# Mutating an antibody Fv against an EfeO-type cupredoxin-like protein

The binder covered a surface of strands and adjoining loops on a bacterial EfeO-type cupredoxin-like domain-containing protein, where basic, polar and hydrophobic side chains lay close together. No design was made or assayed, and all structures and binding effects are predictions.

Target: MHLRRPRPSRLLWAVALVMGGAALAVAQEPAQHRREFTIVAKDYVFTPDRLEVSQDDLVKIILHSEDVPVSFAIDAYRIFKRVAGMSSISFEFRADQAGTFTFYCNLTTDPRCKDMRGVLSVRAR

Starting Fv: VH: QVQLQQSGAELVRAGSSVKMSCKASGYTFTDFEMNWVKQRPGQGLEWIGYIDPDDGQTSYNEKFKGKTTLTVDRSSSTAYMQLRSLTSEDAAVYFCARGDGLGVPGSSDDIDSWGQGTTLTVSS VL: DIQMTQTTSSLSASLGDRVTISCRASQDVRRFVNWYQQKPDGTVKLLIYYGSSLASGVPSRFSGSGSGTDYSLTISNLEHEDIATYFCQQLLKEPFTFGGGTKLEIK

This is the structural model for those sequences.
Amino acid sequence: MHLRRPRPSRLLWAVALVMGGAALAVAQEPAQHRREFTIVAKDYVFTPDRLEVSQDDLVKIILHSEDVPVSFAIDAYRIFKRVAGMSSISFEFRADQAGTFTFYCNLTTDPRCKDMRGVLSVRAR
Amino acid sequence: QVQLQQSGAELVRAGSSVKMSCKASGYTFTDFEMNWVKQRPGQGLEWIGYIDPDDGQTSYNEKFKGKTTLTVDRSSSTAYMQLRSLTSEDAAVYFCARGDGLGVPGSSDDIDSWGQGTTLTVSS
Amino acid sequence: DIQMTQTTSSLSASLGDRVTISCRASQDVRRFVNWYQQKPDGTVKLLIYYGSSLASGVPSRFSGSGSGTDYSLTISNLEHEDIATYFCQQLLKEPFTFGGGTKLEIK
């Protein structure tokens, strides 16, 4: 639990103190951005197939299949989701690991989905 | 080996509720959806719904949505189905069945596996 | 809802025979069809998934075929252990409906 981000500039904090009774010039923690993506699965393709976020963003995925059942998996995040044909699901996760991660379909009952891939890019803060 | 052990037969009064269990072993419980299926005597099979044990998300056949609640206890690798407001139409054998694998790469352990069934009898 | 129809409710055949059990969907199910065997003691087992893929541990005398709306299960060289009821199921879209079943008996 490392919730306090330095740094109000110490100067900014000190200036608040010097002004005697000004409201706390609390360092703003780096904003945790809410990011929402709609991913459409159609003809065994994810669209978009590239997601870019910053570390610790709250990410919401709306996954919609236009045709057949698919899954959406990101191993490092333990994300394993399934959607039926012509249906939608949504889920959220915190992007707490920086790096580049493949998301992919891995339905054991449809070998054609296994070539569906995309990239989640999580930029370090 | 994969096993789904269901709770024993139930005799329950009309109007009350029942909760039956399906204990999973031999695989990683959170990697597979758990389905429930109804079979009345001499009749076919009806898909009730499933639960994703990882996050508890459910999907129901609309026919069963007001009748049925699916839950899991991840710590005991056990899935539950509760039926409420029982009538004679609910008397049936109920199966749990492990669904499709949710992303275990390179595994051939995605074989569907069914519990032995739980017989529910409803008395008036 | 997608309806799955098995028009033959029961079937009688001899040991060693080849039988074919049919299943028709009310719309194209894109080969998202499973076949199940329910033994007389009530136990259920997956035989075929995705229209034609053989499930692990299932004898090769079982096969599935079809596309679009028409699917079938073929059992070659019938054995006594094949006495069972056979169900198809579509898995394209919810609710994942089953056929009415075909009961196979050996003469």

Residues are numbered sequentially along each chain. Each round mutated the best design so far, the incumbent.

## Round 1

Heavy-chain D110E was combined with light-chain R30I and R31T. The aspartate had hydrogen-bonded to target T108, R30 had rested against target V68, and R31 had no steady contact. The variant was predicted to bind far more weakly than the incumbent. No reliable pose emerged, leaving the cause unresolved.

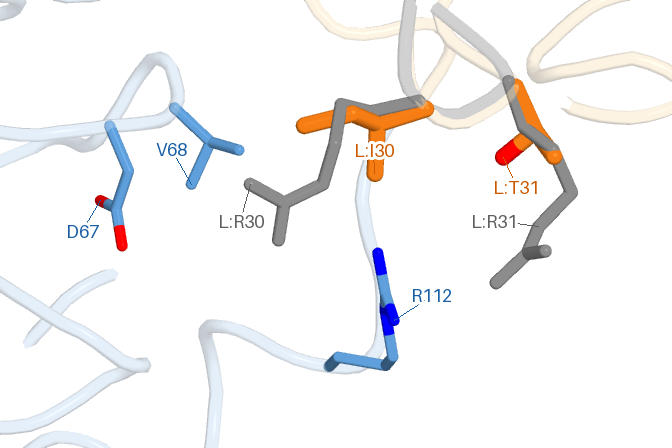
Light-chain R30I and R31T, overlaid on the earlier pose near target D67, V68 and R112, with old side chains gray, new ones orange and target residues blue. Only one of the repeated predictions is pictured each time, with dashes for its possible hydrogen bonds; only those that persist from model to model count as bonds in the text.

## Round 2

Heavy-chain V104P accompanied light-chain Y50S. V104 had grazed target N106, and Y50 had lain against target D110 and P111. This binder was predicted to outbind the incumbent and replaced it. S50 hydrogen-bonded to the target T109 backbone, and light-chain R30 gained a backbone hydrogen bond to target R112. The smaller serine may have let the target loop approach, or proline may have stiffened CDR-H3.

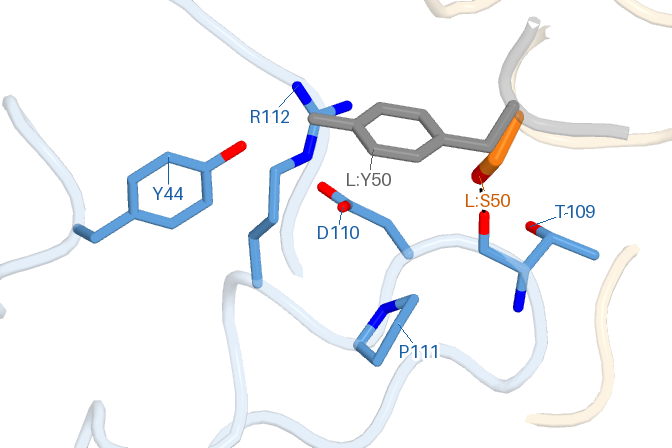
Light-chain Y50S beside target T109, D110, P111 and R112.

## Round 3

Heavy-chain D52T replaced a CDR-H2 aspartate that formed a salt bridge with target K81. When it was modeled, the complex was destabilized. The short, neutral threonine made no steady contact, suggesting that the charge pair mattered.

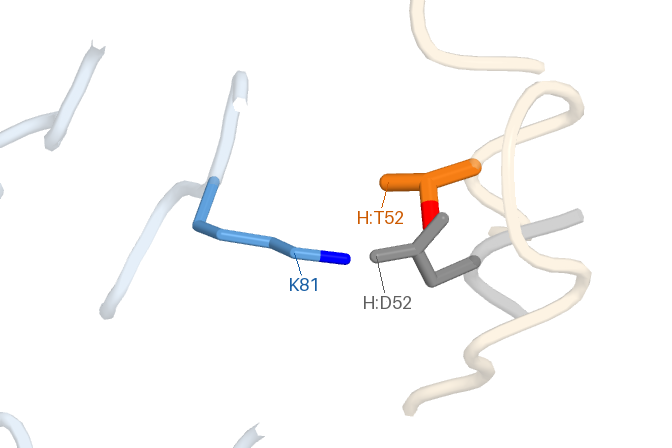
Heavy-chain D52T beside target K81.

## Round 4

Light-chain F32H altered a CDR-L1 ring seated against target V68, P69 and D110. Its predicted effect was to reduce binding. Histidine still touched V68 and P69 and hydrogen-bonded to target D110, but that bond probably did not repay the cost of burying a polar ring against nonpolar residues.

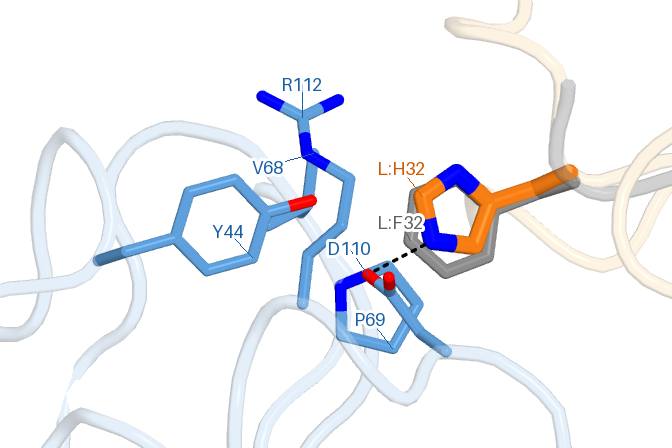
Light-chain F32H beside target V68, P69 and D110.

## Round 5

Heavy-chain D31N joined light-chain L92F and K93R. D31 had paired with target R78, L92 had contacted target V68 and bonded backbone to backbone with G85, and K93 had brushed target G85 and M86. The model flagged the variant as probably looser than the incumbent. F92 reached target D67 and P69, and R93 bonded to the M86 backbone. However, the R78 salt bridge disappeared, as did one between heavy-chain E33 and target R82, and these losses may have outweighed the gains.

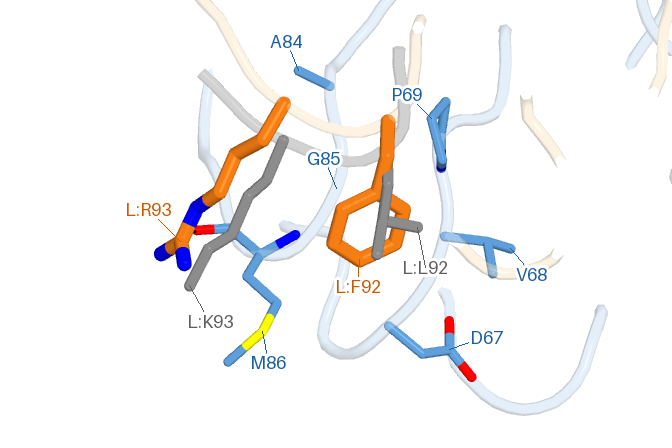
Light-chain L92F and K93R beside target D67, V68, P69, G85 and M86.

## Round 6

Heavy-chain L102F and G103N were paired with light-chain R31K. L102 had packed against target F80 and R82, the G103 backbone had bonded to target N106, and R31 had sat near the like-charged target R112. With these mutations, predicted binding stayed put. F102 moved to target S71 and K81, N103 lost the backbone bond, and K31 had no steady contact. Relief of repulsion may have offset the lost bond.

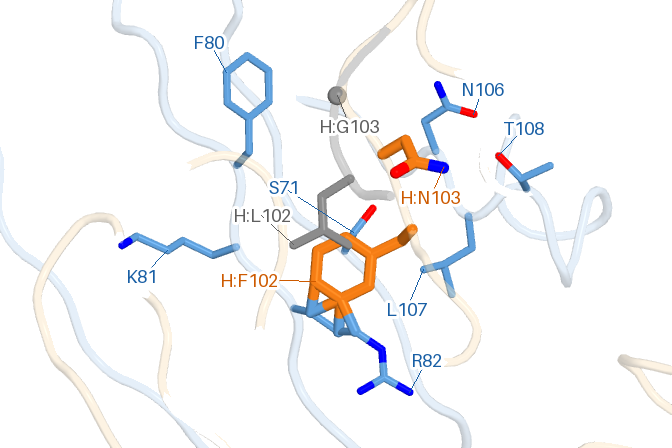
Heavy-chain L102F and G103N near target S71, F80, K81, R82 and N106.

## Round 7

Heavy-chain L102F returned with light-chain R30Y and F32M. L102 had contacted target F80 and R82, R30 target V68 and R112, and F32 target V68, P69 and D110. Against the incumbent, the variant bound far more weakly in the model. The pose shifted, F102 met target R5, and light-chain Y49 and S50 lost target T109. Since L102F had been tolerated in round 6, the light-chain mutations were the likelier cause, although M32 kept the old partners.

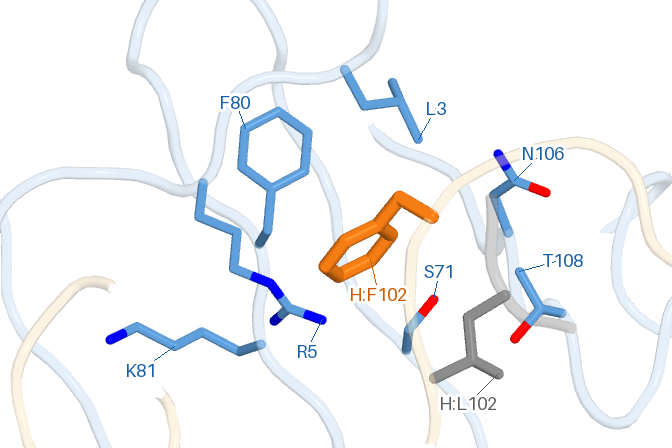
Heavy-chain L102F near target R5, F80 and K81.

## Round 8

Light-chain Y49N and L92R replaced a framework tyrosine lying on target T109 and the leucine contacting target V68 and G85. This binder was predicted to match the incumbent. N49 only skimmed T109, while R92 kept the G85 backbone bond and added a hydrogen bond to the target D67 backbone, perhaps compensating for lost packing.

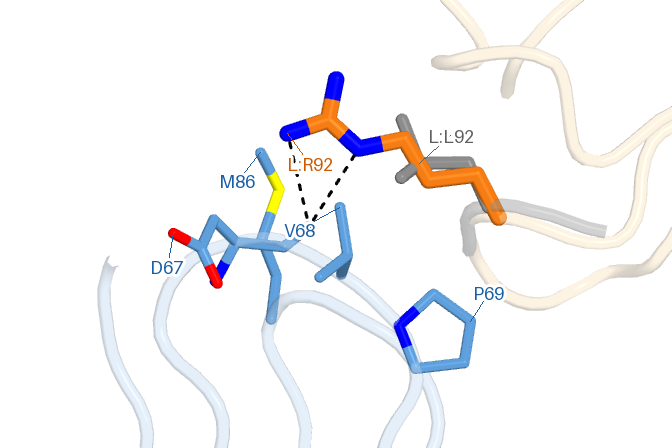
Light-chain L92R beside target D67, V68, P69 and M86.

## Round 9

Light-chain L92Y alone changed the same leucine, which touched target V68 and bonded to the G85 backbone. The modeled complex was strongly destabilized. Tyrosine packed against target V68, P69 and M86 but lost the backbone bond, and light-chain F96 moved from target A84 to R82. A bulky, rigid ring probably displaced CDR-L3 where a flexible arginine could adapt.

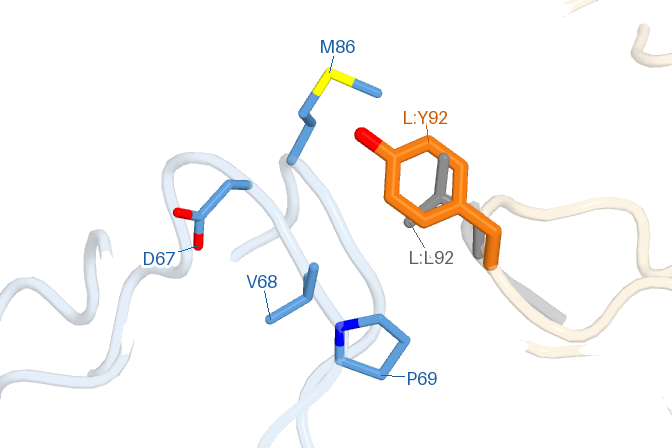
Light-chain L92Y beside target V68, P69 and M86.

## Round 10

Heavy-chain P104Q and D109T changed a proline that scarcely reached target N106 and an aspartate without steady contact. Their predicted effect on binding was essentially nothing. Q104 lay against target F80 and the new threonine brushed target T108, suggesting that both CDR-H3 positions were permissive.

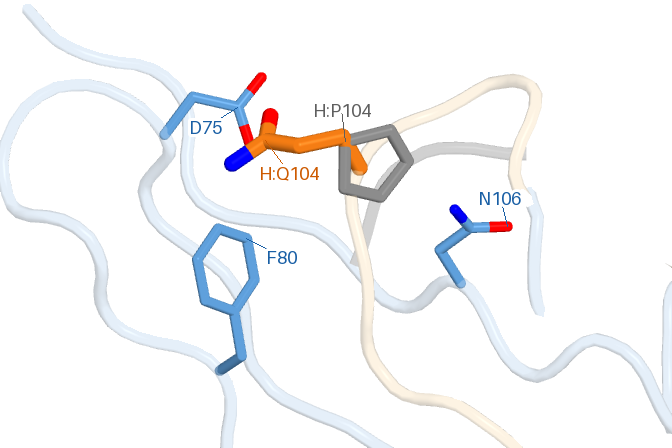
Heavy-chain P104Q near target D75, F80 and N106.

## Round 11

Light-chain F32D and Y49R replaced the rings resting on target V68, P69 and D110 and on target T109, respectively. The model flagged this variant as probably much looser, and gave no dependable pose. An aspartate facing nonpolar residues and the acidic target D110 was a plausible cause, though Y49R may have contributed.

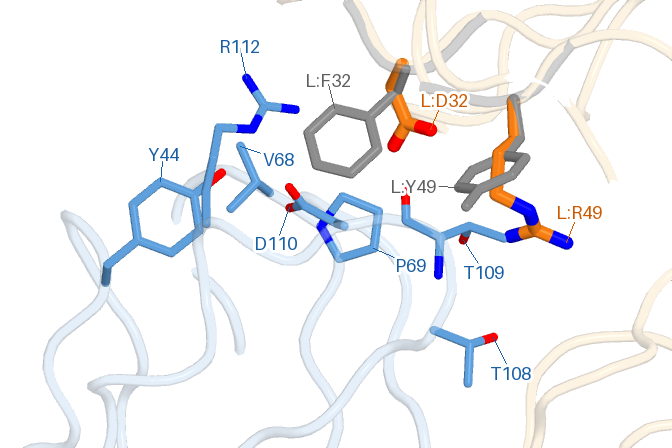
Light-chain F32D and Y49R, overlaid on the earlier pose near target V68, P69, T109 and D110.

## Round 12

Heavy-chain Q57F, D100L and D109T were combined. Q57 had bonded to the target S90 backbone, D100 had engaged target R82 and T109, and D109 had no steady partner. Predicted binding held level. F57 packed against target I89, L100 against target T109, and heavy-chain P105 against target D75 and F80. New packing may have balanced the lost salt bridge and hydrogen bonds.

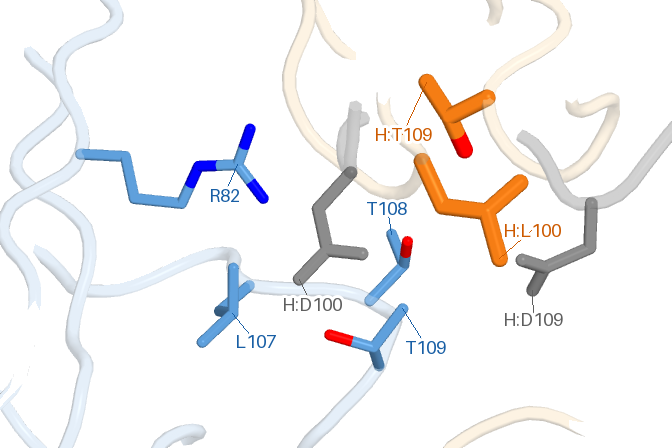
Heavy-chain D100L and D109T near target R82, L107, T108 and T109.

## Round 13

Heavy-chain D100E lengthened the acid that paired with target R82 and hydrogen-bonded to target T109. The variant was predicted to bind more tightly and became the incumbent. E100 kept those interactions, packed against target L107 and bonded to the backbone of target T108 and T109, although heavy-chain E33 lost its R82 salt bridge. The extra methylene apparently brought the carboxylate within better reach of the loop.

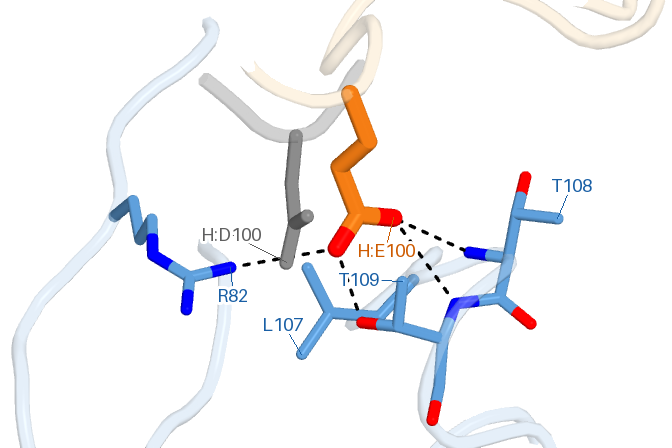
Heavy-chain D100E beside target R82, L107, T108 and T109.

## Round 14

Heavy-chain P105K replaced a proline in marginal contact with target Y104 and N106. The binder matched the incumbent in predicted binding and was not kept. Heavy-chain E33 regained target R82, but K105 only grazed N106, consistent with a peripheral position.

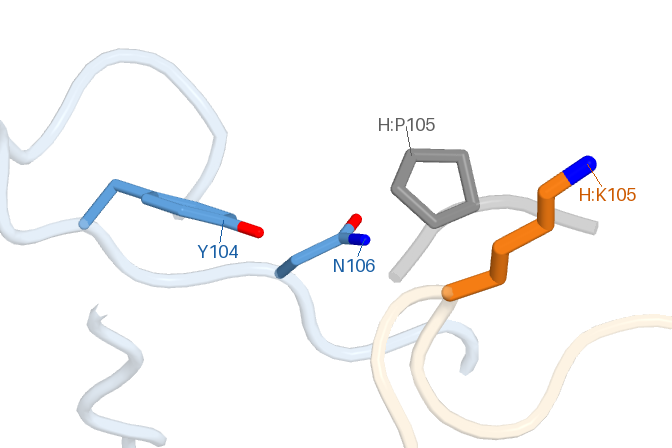
Heavy-chain P105K near target Y104 and N106.

## Round 15

Heavy-chain Y50D and G101R accompanied light-chain Y49E. The heavy-chain residues had lightly touched target R82 and N106, respectively, and Y49 had rested on target T109. The modeled complex was essentially unaffected. D50 and R101 found no steady partners, while E49 still contacted T109. Heavy-chain E100 lost its bonds to the target backbone, perhaps offset by the return of the salt bridge between heavy-chain E33 and target R82.

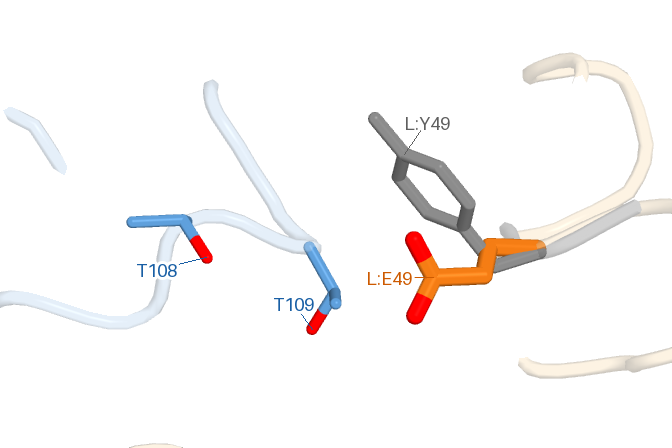
Light-chain Y49E beside target T108 and T109.

## Round 16

Heavy-chain P105K was combined with light-chain L91F and K93Y. P105 had skimmed target Y104 and N106, L91 had brushed target P69 and R82, and K93 had lain on target M86. The predicted effect was to improve binding, and the variant became the incumbent. F91 packed against target T109 and Y93 against target G85 and M86, while K105 had no steady contact. Because P105K alone had been neutral, the added aromatic packing probably explained the gain, though neither ring was tried separately.

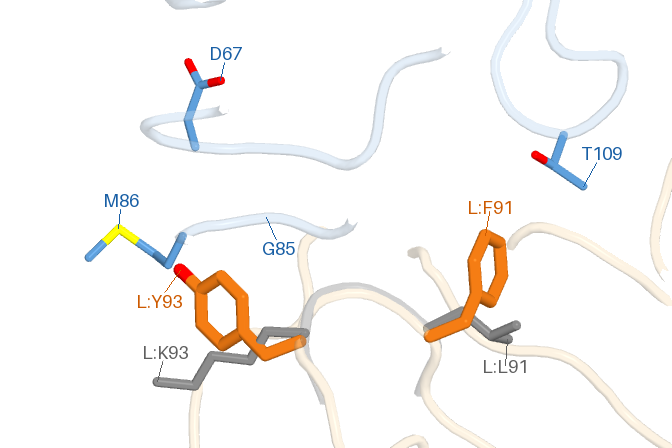
Light-chain L91F and K93Y near target G85, M86 and T109.

## The final design and what the target favored

The best design carried heavy-chain D100E, V104P and P105K and light-chain Y50S, L91F and K93Y. It was predicted to bind far better than the starting Fv, with a confidently modeled interface.

Final Fv: VH: QVQLQQSGAELVRAGSSVKMSCKASGYTFTDFEMNWVKQRPGQGLEWIGYIDPDDGQTSYNEKFKGKTTLTVDRSSSTAYMQLRSLTSEDAAVYFCARGEGLGPKGSSDDIDSWGQGTTLTVSS VL: DIQMTQTTSSLSASLGDRVTISCRASQDVRRFVNWYQQKPDGTVKLLIYSGSSLASGVPSRFSGSGSGTDYSLTISNLEHEDIATYFCQQFLYEPFTFGGGTKLEIK

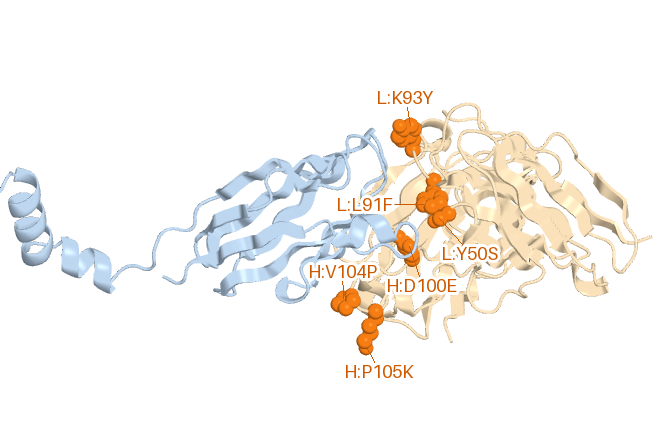
The final complex, with the target pale blue, the binder pale orange and the mutated side chains as orange spheres.

The predictions favored acids opposite the target's basic strand residues, with heavy-chain D52 and D55 at K81 and D31 at R78. At the target's L107–T109 loop they favored glutamate at heavy-chain 100, long enough to reach the backbone. Serine at light-chain 50 and phenylalanine at 91 also engaged that loop, though each arrived with other mutations.

The target's V68, P69, G85 and M86 were best met by light-chain F32, L92 and Y93, with the backbone bond between L92 and G85 intact. Light-chain 49 and heavy-chain 104, 105 and 109 tolerated some substitution. The predictions argued against neutralizing heavy-chain D52, putting polar or charged residues at light-chain 32, or placing an aromatic ring at light-chain 92, even when the replacement added contacts.